Biochemist: The target is a YopX domain-containing protein from Bacillaceae: MHLENFEGQKVQIKFRNFPEEMKGDVTGIYQPEEWYLAKLVKSENFGIWVENPCYKRTMIRDEEGTVIPKEEQIEETCVTHLLIRWEYISSIITFPEENRVGVDKKAHLIGFQPDID

The starting minibinder is: VSVDLFVERLRERLVREFAPEAIIMIDIKYRRKKGRNSVLITVQLFDLDYPGDPAEVPFRIERGPDDPEEADRLVSELMRKVRREYEEKARRRQ

The predicted pose of the binder on its target:
Amino acid sequence: MHLENFEGQKVQIKFRNFPEEMKGDVTGIYQPEEWYLAKLVKSENFGIWVENPCYKRTMIRDEEGTVIPKEEQIEETCVTHLLIRWEYISSIITFPEENRVGVDKKAHLIGFQPDID
Amino acid sequence: VSVDLFVERLRERLVREFAPEAIIMIDIKYRRKKGRNSVLITVQLFDLDYPGDPAEVPFRIERGPDDPEEADRLVSELMRKVRREYEEKARRRQ
Repeated sequence: MHLENFEGQKVQIKFRNFPEEMKGDVTGIYQPEEWYLAKLVKSENFGIWVENPCYKRTMIRDEEGTVIPKEEQIEETCVTHLLIRWEYISSIITFPEENRVGVDKKAHLIGFQPDID
Repeated sequence: VSVDLFVERLRERLVREFAPEAIIMIDIKYRRKKGRNSVLITVQLFDLDYPGDPAEVPFRIERGPDDPEEADRLVSELMRKVRREYEEKARRRQ
């Protein structure tokens, strides 16, 4: 397996046999049967480490609802690493020429709930 | 301590100790507050036989320069807490 060459890059992953108890808010994987775009952090013998989309938020109000002065506002960046085992992976697509070439714009993101229309 | 180094070593230890039996999540929350750069690391282990009841262990570190010995010390402290919580949950299932 030569996935080591793609560490730090985004890949598309389709899961299989994903445990029902692991779906949803627990992992951020709501529909494991769909393609997911995720950053490959590290390949391991048991599977791969993937990273959810990194996001930022600024704490504008404290726990009591009081506006925090701008100079005291807390910026929080949230990142999750998840070890996905090989038995839960159906397919992986890599992008040797460009990380985003051939990426389906409808691919899901770990941690984001899909539209329910 | 370097957060990247800490998390890298944490991943290595968690794979070695738990990957045969558990699904592993590491949640990393970076907070920038004037005068401090703290990071909250939360480890979750989902037993393959009981994935709906994960062991969950929060741990705080301060972002700073590379210090491999401090990273190893802190990872070891966190791993002891993770092992304890995981074993406690396994015991309660019996």

How does it sit?

Structural biologist: Its first strand pairs with target residues 77 to 83, its first helix covers the target's Trp49, and its second strand and the following loop reach the target's Met22. All structures and binding outcomes here are computed, not measured.

Biochemist: The first mutant has p.Ile24Ala, p.Arg31Leu and p.Arg32Trp. Ile24 rests on target Trp49 and Leu83, Arg31 pairs with target Glu76, and Arg32 grazes target Glu75. What's the verdict?

Structural biologist: Unfavorable: weaker predicted binding. Ala24 keeps only its backbone hydrogen bond, and the other two make no lasting contact. Lost packing and a lost salt bridge may both matter.

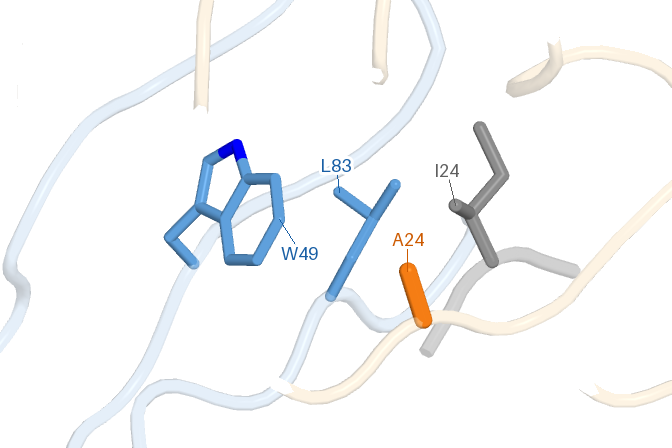
The p.Ile24Ala edit near target Trp49 and Leu83, with the old side chain gray, the new orange and target residues blue. These views use one predicted model apiece and draw its polar contacts as dashes; only those that persist from model to model count as bonds in the text.

Biochemist: Val15 touches target Glu44 and Trp49; Met25 touches target Thr27, Thr80 and Leu82. Would p.Val15Asn with p.Met25Trp improve the binder?

Structural biologist: Probably not; it looks far worse, with no reliable pose. Asparagine may suit the aromatic surface poorly, and tryptophan may be too bulky.

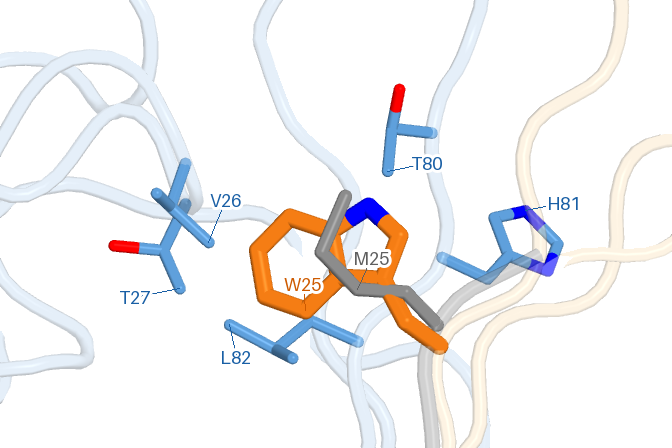
The p.Met25Trp edit, overlaid on the earlier pose, near target Thr27, Thr80 and Leu82.

Biochemist: Ile23 contacts target Met22 and Tyr88, Ile28 target Val79, and Lys33 target Ile74. What affinity change is expected from p.Ile23Val, p.Ile28Val and p.Lys33Leu?

Structural biologist: A large predicted decrease. Val23 loses Tyr88, Val28 loses the backbone bond to Val79, and Leu33 has no stable partner. Shorter side chains may loosen the strand's fit.

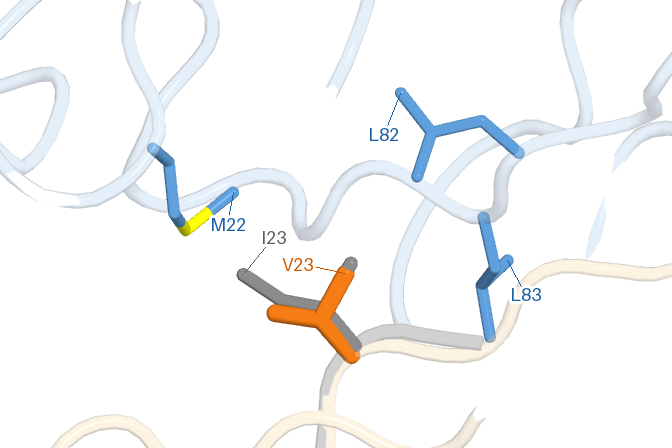
The p.Ile23Val edit near target Met22, Leu82 and Leu83, with the old binder overlaid on the new pose.

Biochemist: Asp27 hydrogen-bonds to target Thr80, and Lys33 lies against target Ile74. After p.Asp27Pro and p.Lys33Arg, does the binder attach better?

Structural biologist: Yes, it is predicted to, and this becomes the template, the design that further edits build on. Pro27 packs against target Tyr55 and Thr80, and binder Met25 and Gln44 also reach Tyr55. Arg33 has no steady partner, so I suspect the ring's packing, though neither edit is isolated.

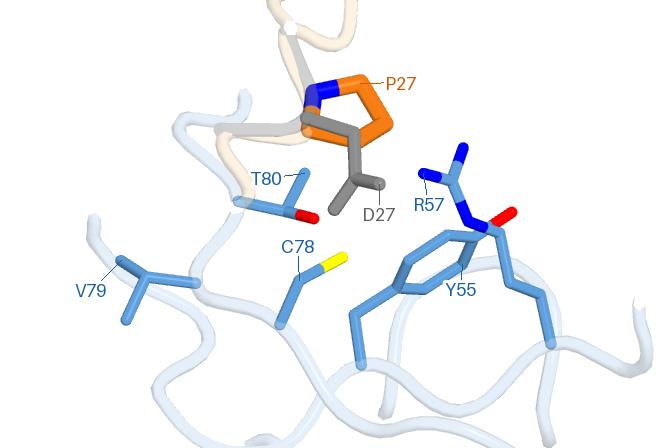
The p.Asp27Pro edit near target Tyr55 and Thr80, with the old binder overlaid on the new pose.

Biochemist: Binder Gln44 bonds to target Tyr55, binder Phe46 covers target Met22 and Val26, and Leu48 meets target Arg85. Claim: p.Gln44Phe, p.Phe46Ile and p.Leu48Asn beat the template. Agree?

Structural biologist: Disagree; predicted binding is much worse. Phe44 replaces the hydrogen bond with packing, Ile46 loses Val26, and Asn48 only brushes target Arg85 and Tyr88. Thinner hydrophobic cover may be responsible.

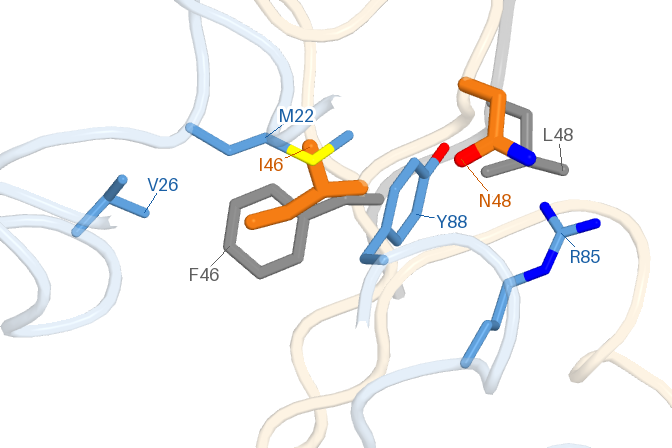
The p.Phe46Ile and p.Leu48Asn edits near target Met22, Val26, Arg85 and Tyr88.

Biochemist: Pro27 sits on target Tyr55 and Thr80, Leu48 on target Arg85, and Pro51 on target Glu21. Your verdict on p.Pro27Phe, p.Leu48Asn and p.Pro51Lys?

Structural biologist: Unfavorable: far weaker in the model. Phe27 adds target Arg57 and Cys78, and Asn48 hydrogen-bonds to Arg85, but Lys51 disengages. The gains perhaps cannot offset lost loop packing.

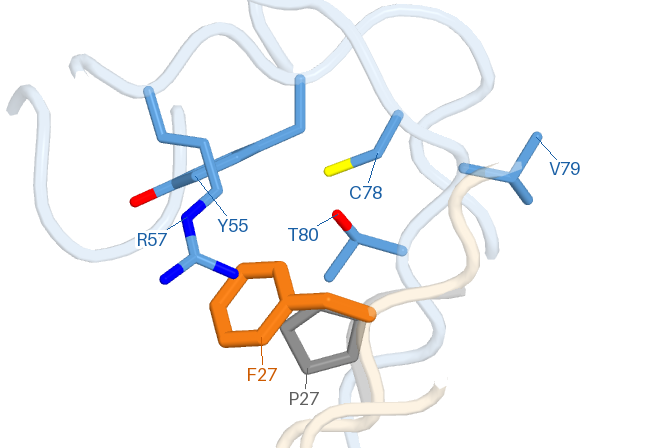
The p.Pro27Phe edit near target Tyr55, Arg57, Cys78 and Thr80.

Biochemist: Arg11 and Ile24 both lie on target Trp49, and Arg11 also bonds to target His81. Would p.Arg11Glu with p.Ile24Arg help?

Structural biologist: Probably not; it looks much worse, and no dependable pose emerges. Burying arginine's charge between target Trp49 and Leu83 could be costly.

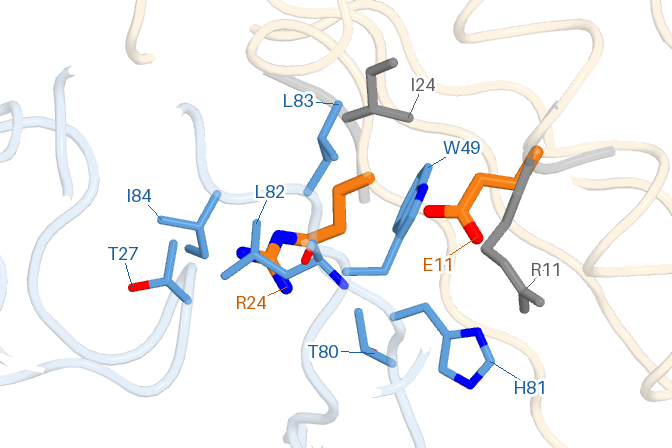
The p.Ile24Arg and p.Arg11Glu edits, overlaid on the earlier pose, near target Trp49, His81 and Leu83.

Biochemist: Binder Phe18 has no regular target contact, while Pro27 meets target Tyr55 and Thr80. What change do you expect from p.Phe18Tyr and p.Pro27His?

Structural biologist: None to speak of in predicted affinity, so the template stays. Tyr18 remains unengaged. His27 keeps that packing, adds target Arg57 and Cys78, and hydrogen-bonds to Thr80, so proline seems not to be essential.

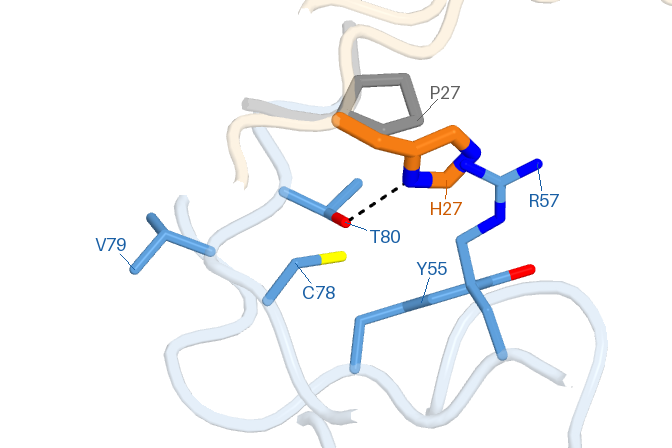
The p.Pro27His edit near target Tyr55, Arg57, Cys78 and Thr80.

Biochemist: Ile26 touches target Trp49 and pairs with target His81's backbone; Leu40 grazes target Arg57. Is attachment better after p.Ile26Val and p.Leu40Ile?

Structural biologist: No, it is modelled about as before, and neither edit is kept. Ile40 meets target Glu63. Val26 preserves both interactions, plausibly because it shares isoleucine's strand-friendly branching.

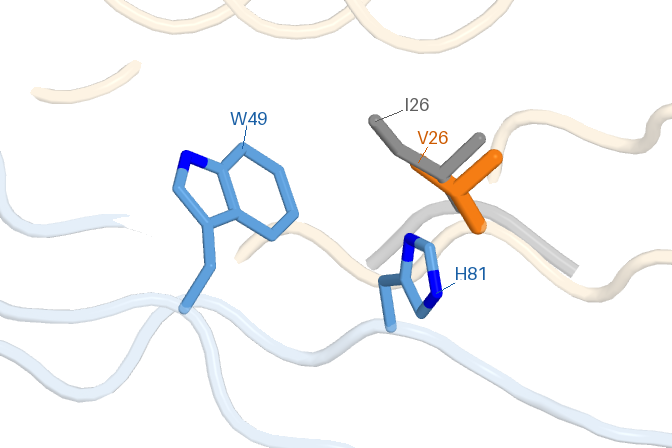
The p.Ile26Val edit near target Trp49 and His81.

Biochemist: Arg11 contacts target Trp49 and His81, Val15 target Glu44 and Trp49, and Ala22 just reaches target Arg85. Claim: p.Arg11Asn, p.Val15Leu and p.Ala22Glu improve on the template. Agree?

Structural biologist: Disagree; it is predicted to bind far worse. Asn11 keeps its partners, Leu15 adds target Phe46 and Leu83, and Glu22 loses touch. The pose shifts and binder Ile24 leaves Trp49, possibly displaced by the larger leucine.

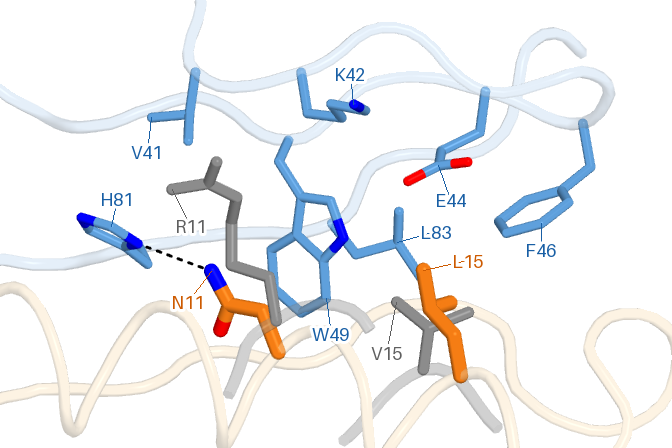
The p.Val15Leu and p.Arg11Asn edits near target Glu44, Phe46, Trp49 and His81.

Biochemist: Ile26 lies on target Trp49, Thr42 skims target Arg57, and binder Phe46 covers target Met22 and Val26. The verdict on p.Ile26Val, p.Thr42Val and p.Phe46Gly?

Structural biologist: Unfavorable: much weaker predicted binding. Both valines keep the old contacts, while Gly46 loses them. Since p.Ile26Val was tolerated earlier, the missing aromatic ring is the likeliest cause.

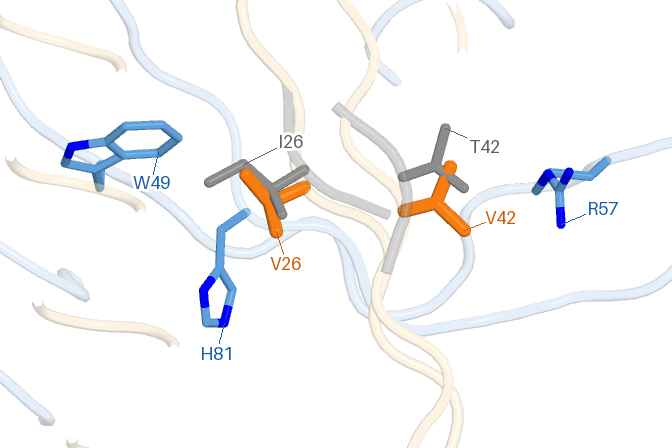
The p.Ile26Val and p.Thr42Val edits near target Trp49, Arg57 and His81.

Biochemist: Ile24 packs against target Trp49 and Leu83, and Leu48 against target Arg85. Would p.Ile24Thr with p.Leu48Asp make a better binder?

Structural biologist: Probably not; it looks worse. The pose moves: Thr24 now meets target Met22 and Tyr88, formerly Ile23's partners, and Asp48 bonds to Tyr88. Isoleucine at 24 may help hold the strand in register.

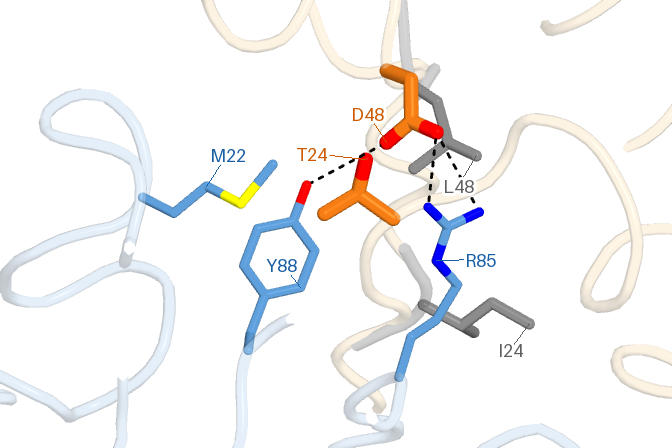
The p.Ile24Thr and p.Leu48Asp edits near target Met22, Arg85 and Tyr88, with the old binder overlaid on the new pose.

Biochemist: Arg11 meets target Trp49 and His81, Ala19 target Phe46 and Arg85, and Leu48 that same arginine. How should affinity change with p.Arg11Glu, p.Ala19Leu and p.Leu48Pro?

Structural biologist: A large decrease is predicted. Glu11 keeps its partners, Leu19 adds target Leu83 but loses the backbone bond to Arg85, and Pro48 switches to target Pro19. The contacts don't clearly explain so large a drop.

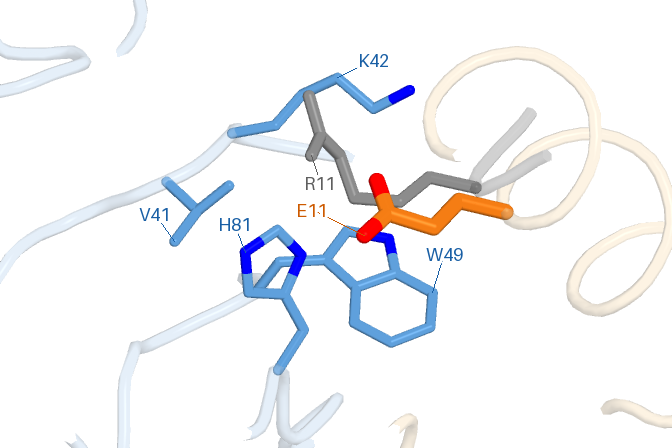
The p.Arg11Glu edit near target Lys42, Trp49 and His81.

Biochemist: Val15 touches target Glu44 and Trp49, Leu48 touches target Arg85, and Arg60 pairs with target Glu63. Does it attach better after p.Val15Asn, p.Leu48Tyr and p.Arg60Tyr?

Structural biologist: No, less well in the prediction. Asn15 loses Trp49, Tyr48 moves to target Pro19 and Tyr88, and Tyr60 trades the salt bridge for packing. Each could contribute.

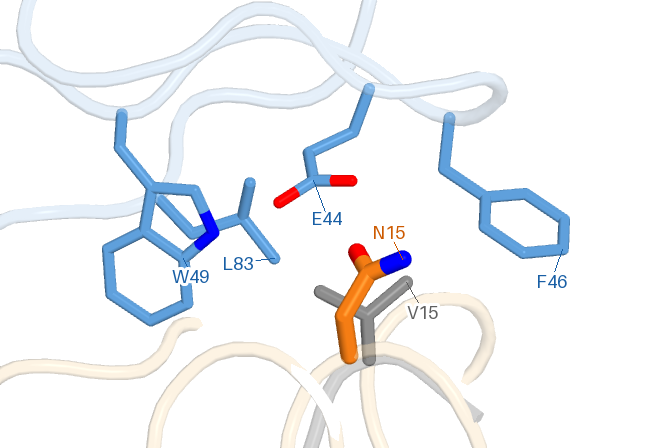
The p.Val15Asn edit near target Glu44, Phe46 and Trp49.

Biochemist: Pro51 touches target Glu21; Tyr30 and Pro58 have no steady target contact. Claim: p.Tyr30Pro, p.Pro51Leu and p.Pro58Phe beat the template. Agree?

Structural biologist: Agree, it is predicted to bind better and becomes the template. Leu51 spreads over target Pro19, Glu21 and Met22, Phe58 meets target Met59, and Pro30 stays unengaged. Added hydrophobic packing is a plausible reason, though the edits share credit.

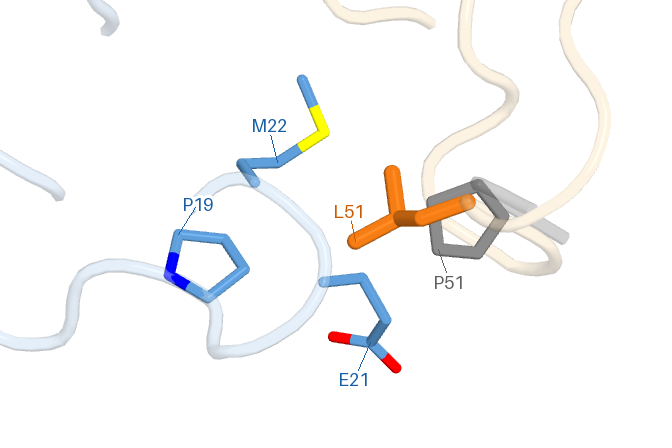
The p.Pro51Leu edit near target Pro19, Glu21 and Met22.

Biochemist: Ile23 contacts target Met22 and Tyr88, Ile26 target Trp49, and Leu51 target Pro19, Glu21 and Met22. Your verdict on p.Ile23Arg, p.Ile26Leu and p.Leu51Asn?

Structural biologist: Unfavorable: weaker modelled binding. Arg23 gains a salt bridge to Glu21 and a hydrogen bond to Tyr88, but Leu26 loses Trp49 and Asn51 disengages. The polar gains apparently don't repay the lost packing.

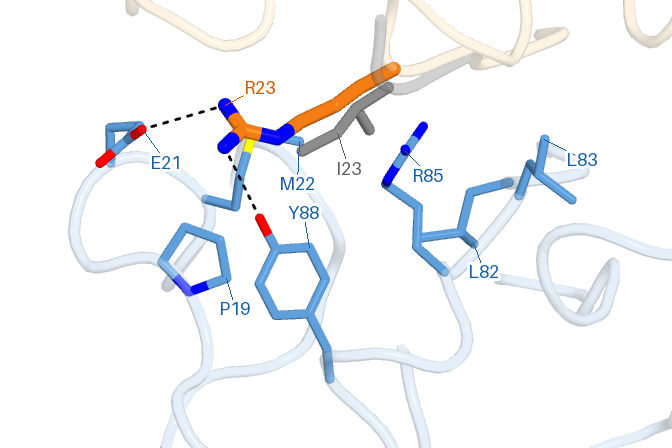
The p.Ile23Arg edit near target Pro19, Glu21, Met22 and Tyr88.

Biochemist: Which design is best overall?

Structural biologist: The one carrying p.Asp27Pro, p.Tyr30Pro, p.Lys33Arg, p.Pro51Leu and p.Pro58Phe, predicted to bind far better than the start: VSVDLFVERLRERLVREFAPEAIIMIPIKPRRRKGRNSVLITVQLFDLDYLGDPAEVFFRIERGPDDPEEADRLVSELMRKVRREYEEKARRRQ

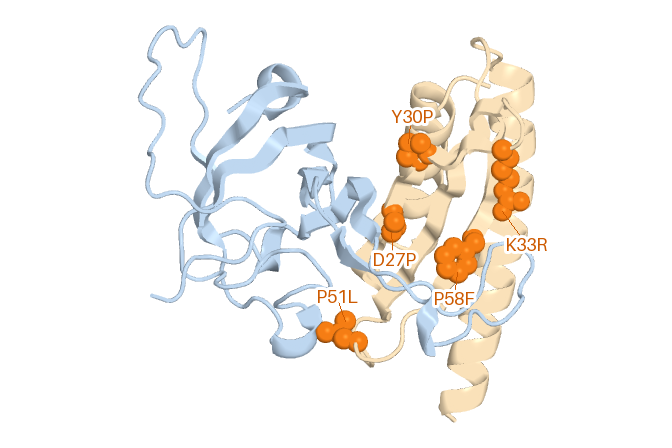
The final complex, with the target pale blue, the binder pale orange and side chains differing from the start as orange spheres.

Biochemist: So what does this target want?

Structural biologist: The predictions favor a strand paired with target Val79, His81 and Leu83, flanked by hydrophobic packing. Over target Trp49, they favor binder Arg11, Val15, Ile24, and isoleucine or valine at 26. Around target Met22, they favor binder Ile23, Phe46 and Leu51, with Leu48 against target Arg85. Proline or histidine at 27 suits target Tyr55 and Thr80, and Phe58 suits target Met59. In the final model, binder Arg31, Arg33 and Arg60 pair with the acidic edge formed by target Glu63, Glu64 and Glu76.

The predictions disfavor shrinking the hydrophobic anchors or making them polar, even when new hydrogen bonds appear. Since every mutant combines edits, these preferences for single positions remain inferences.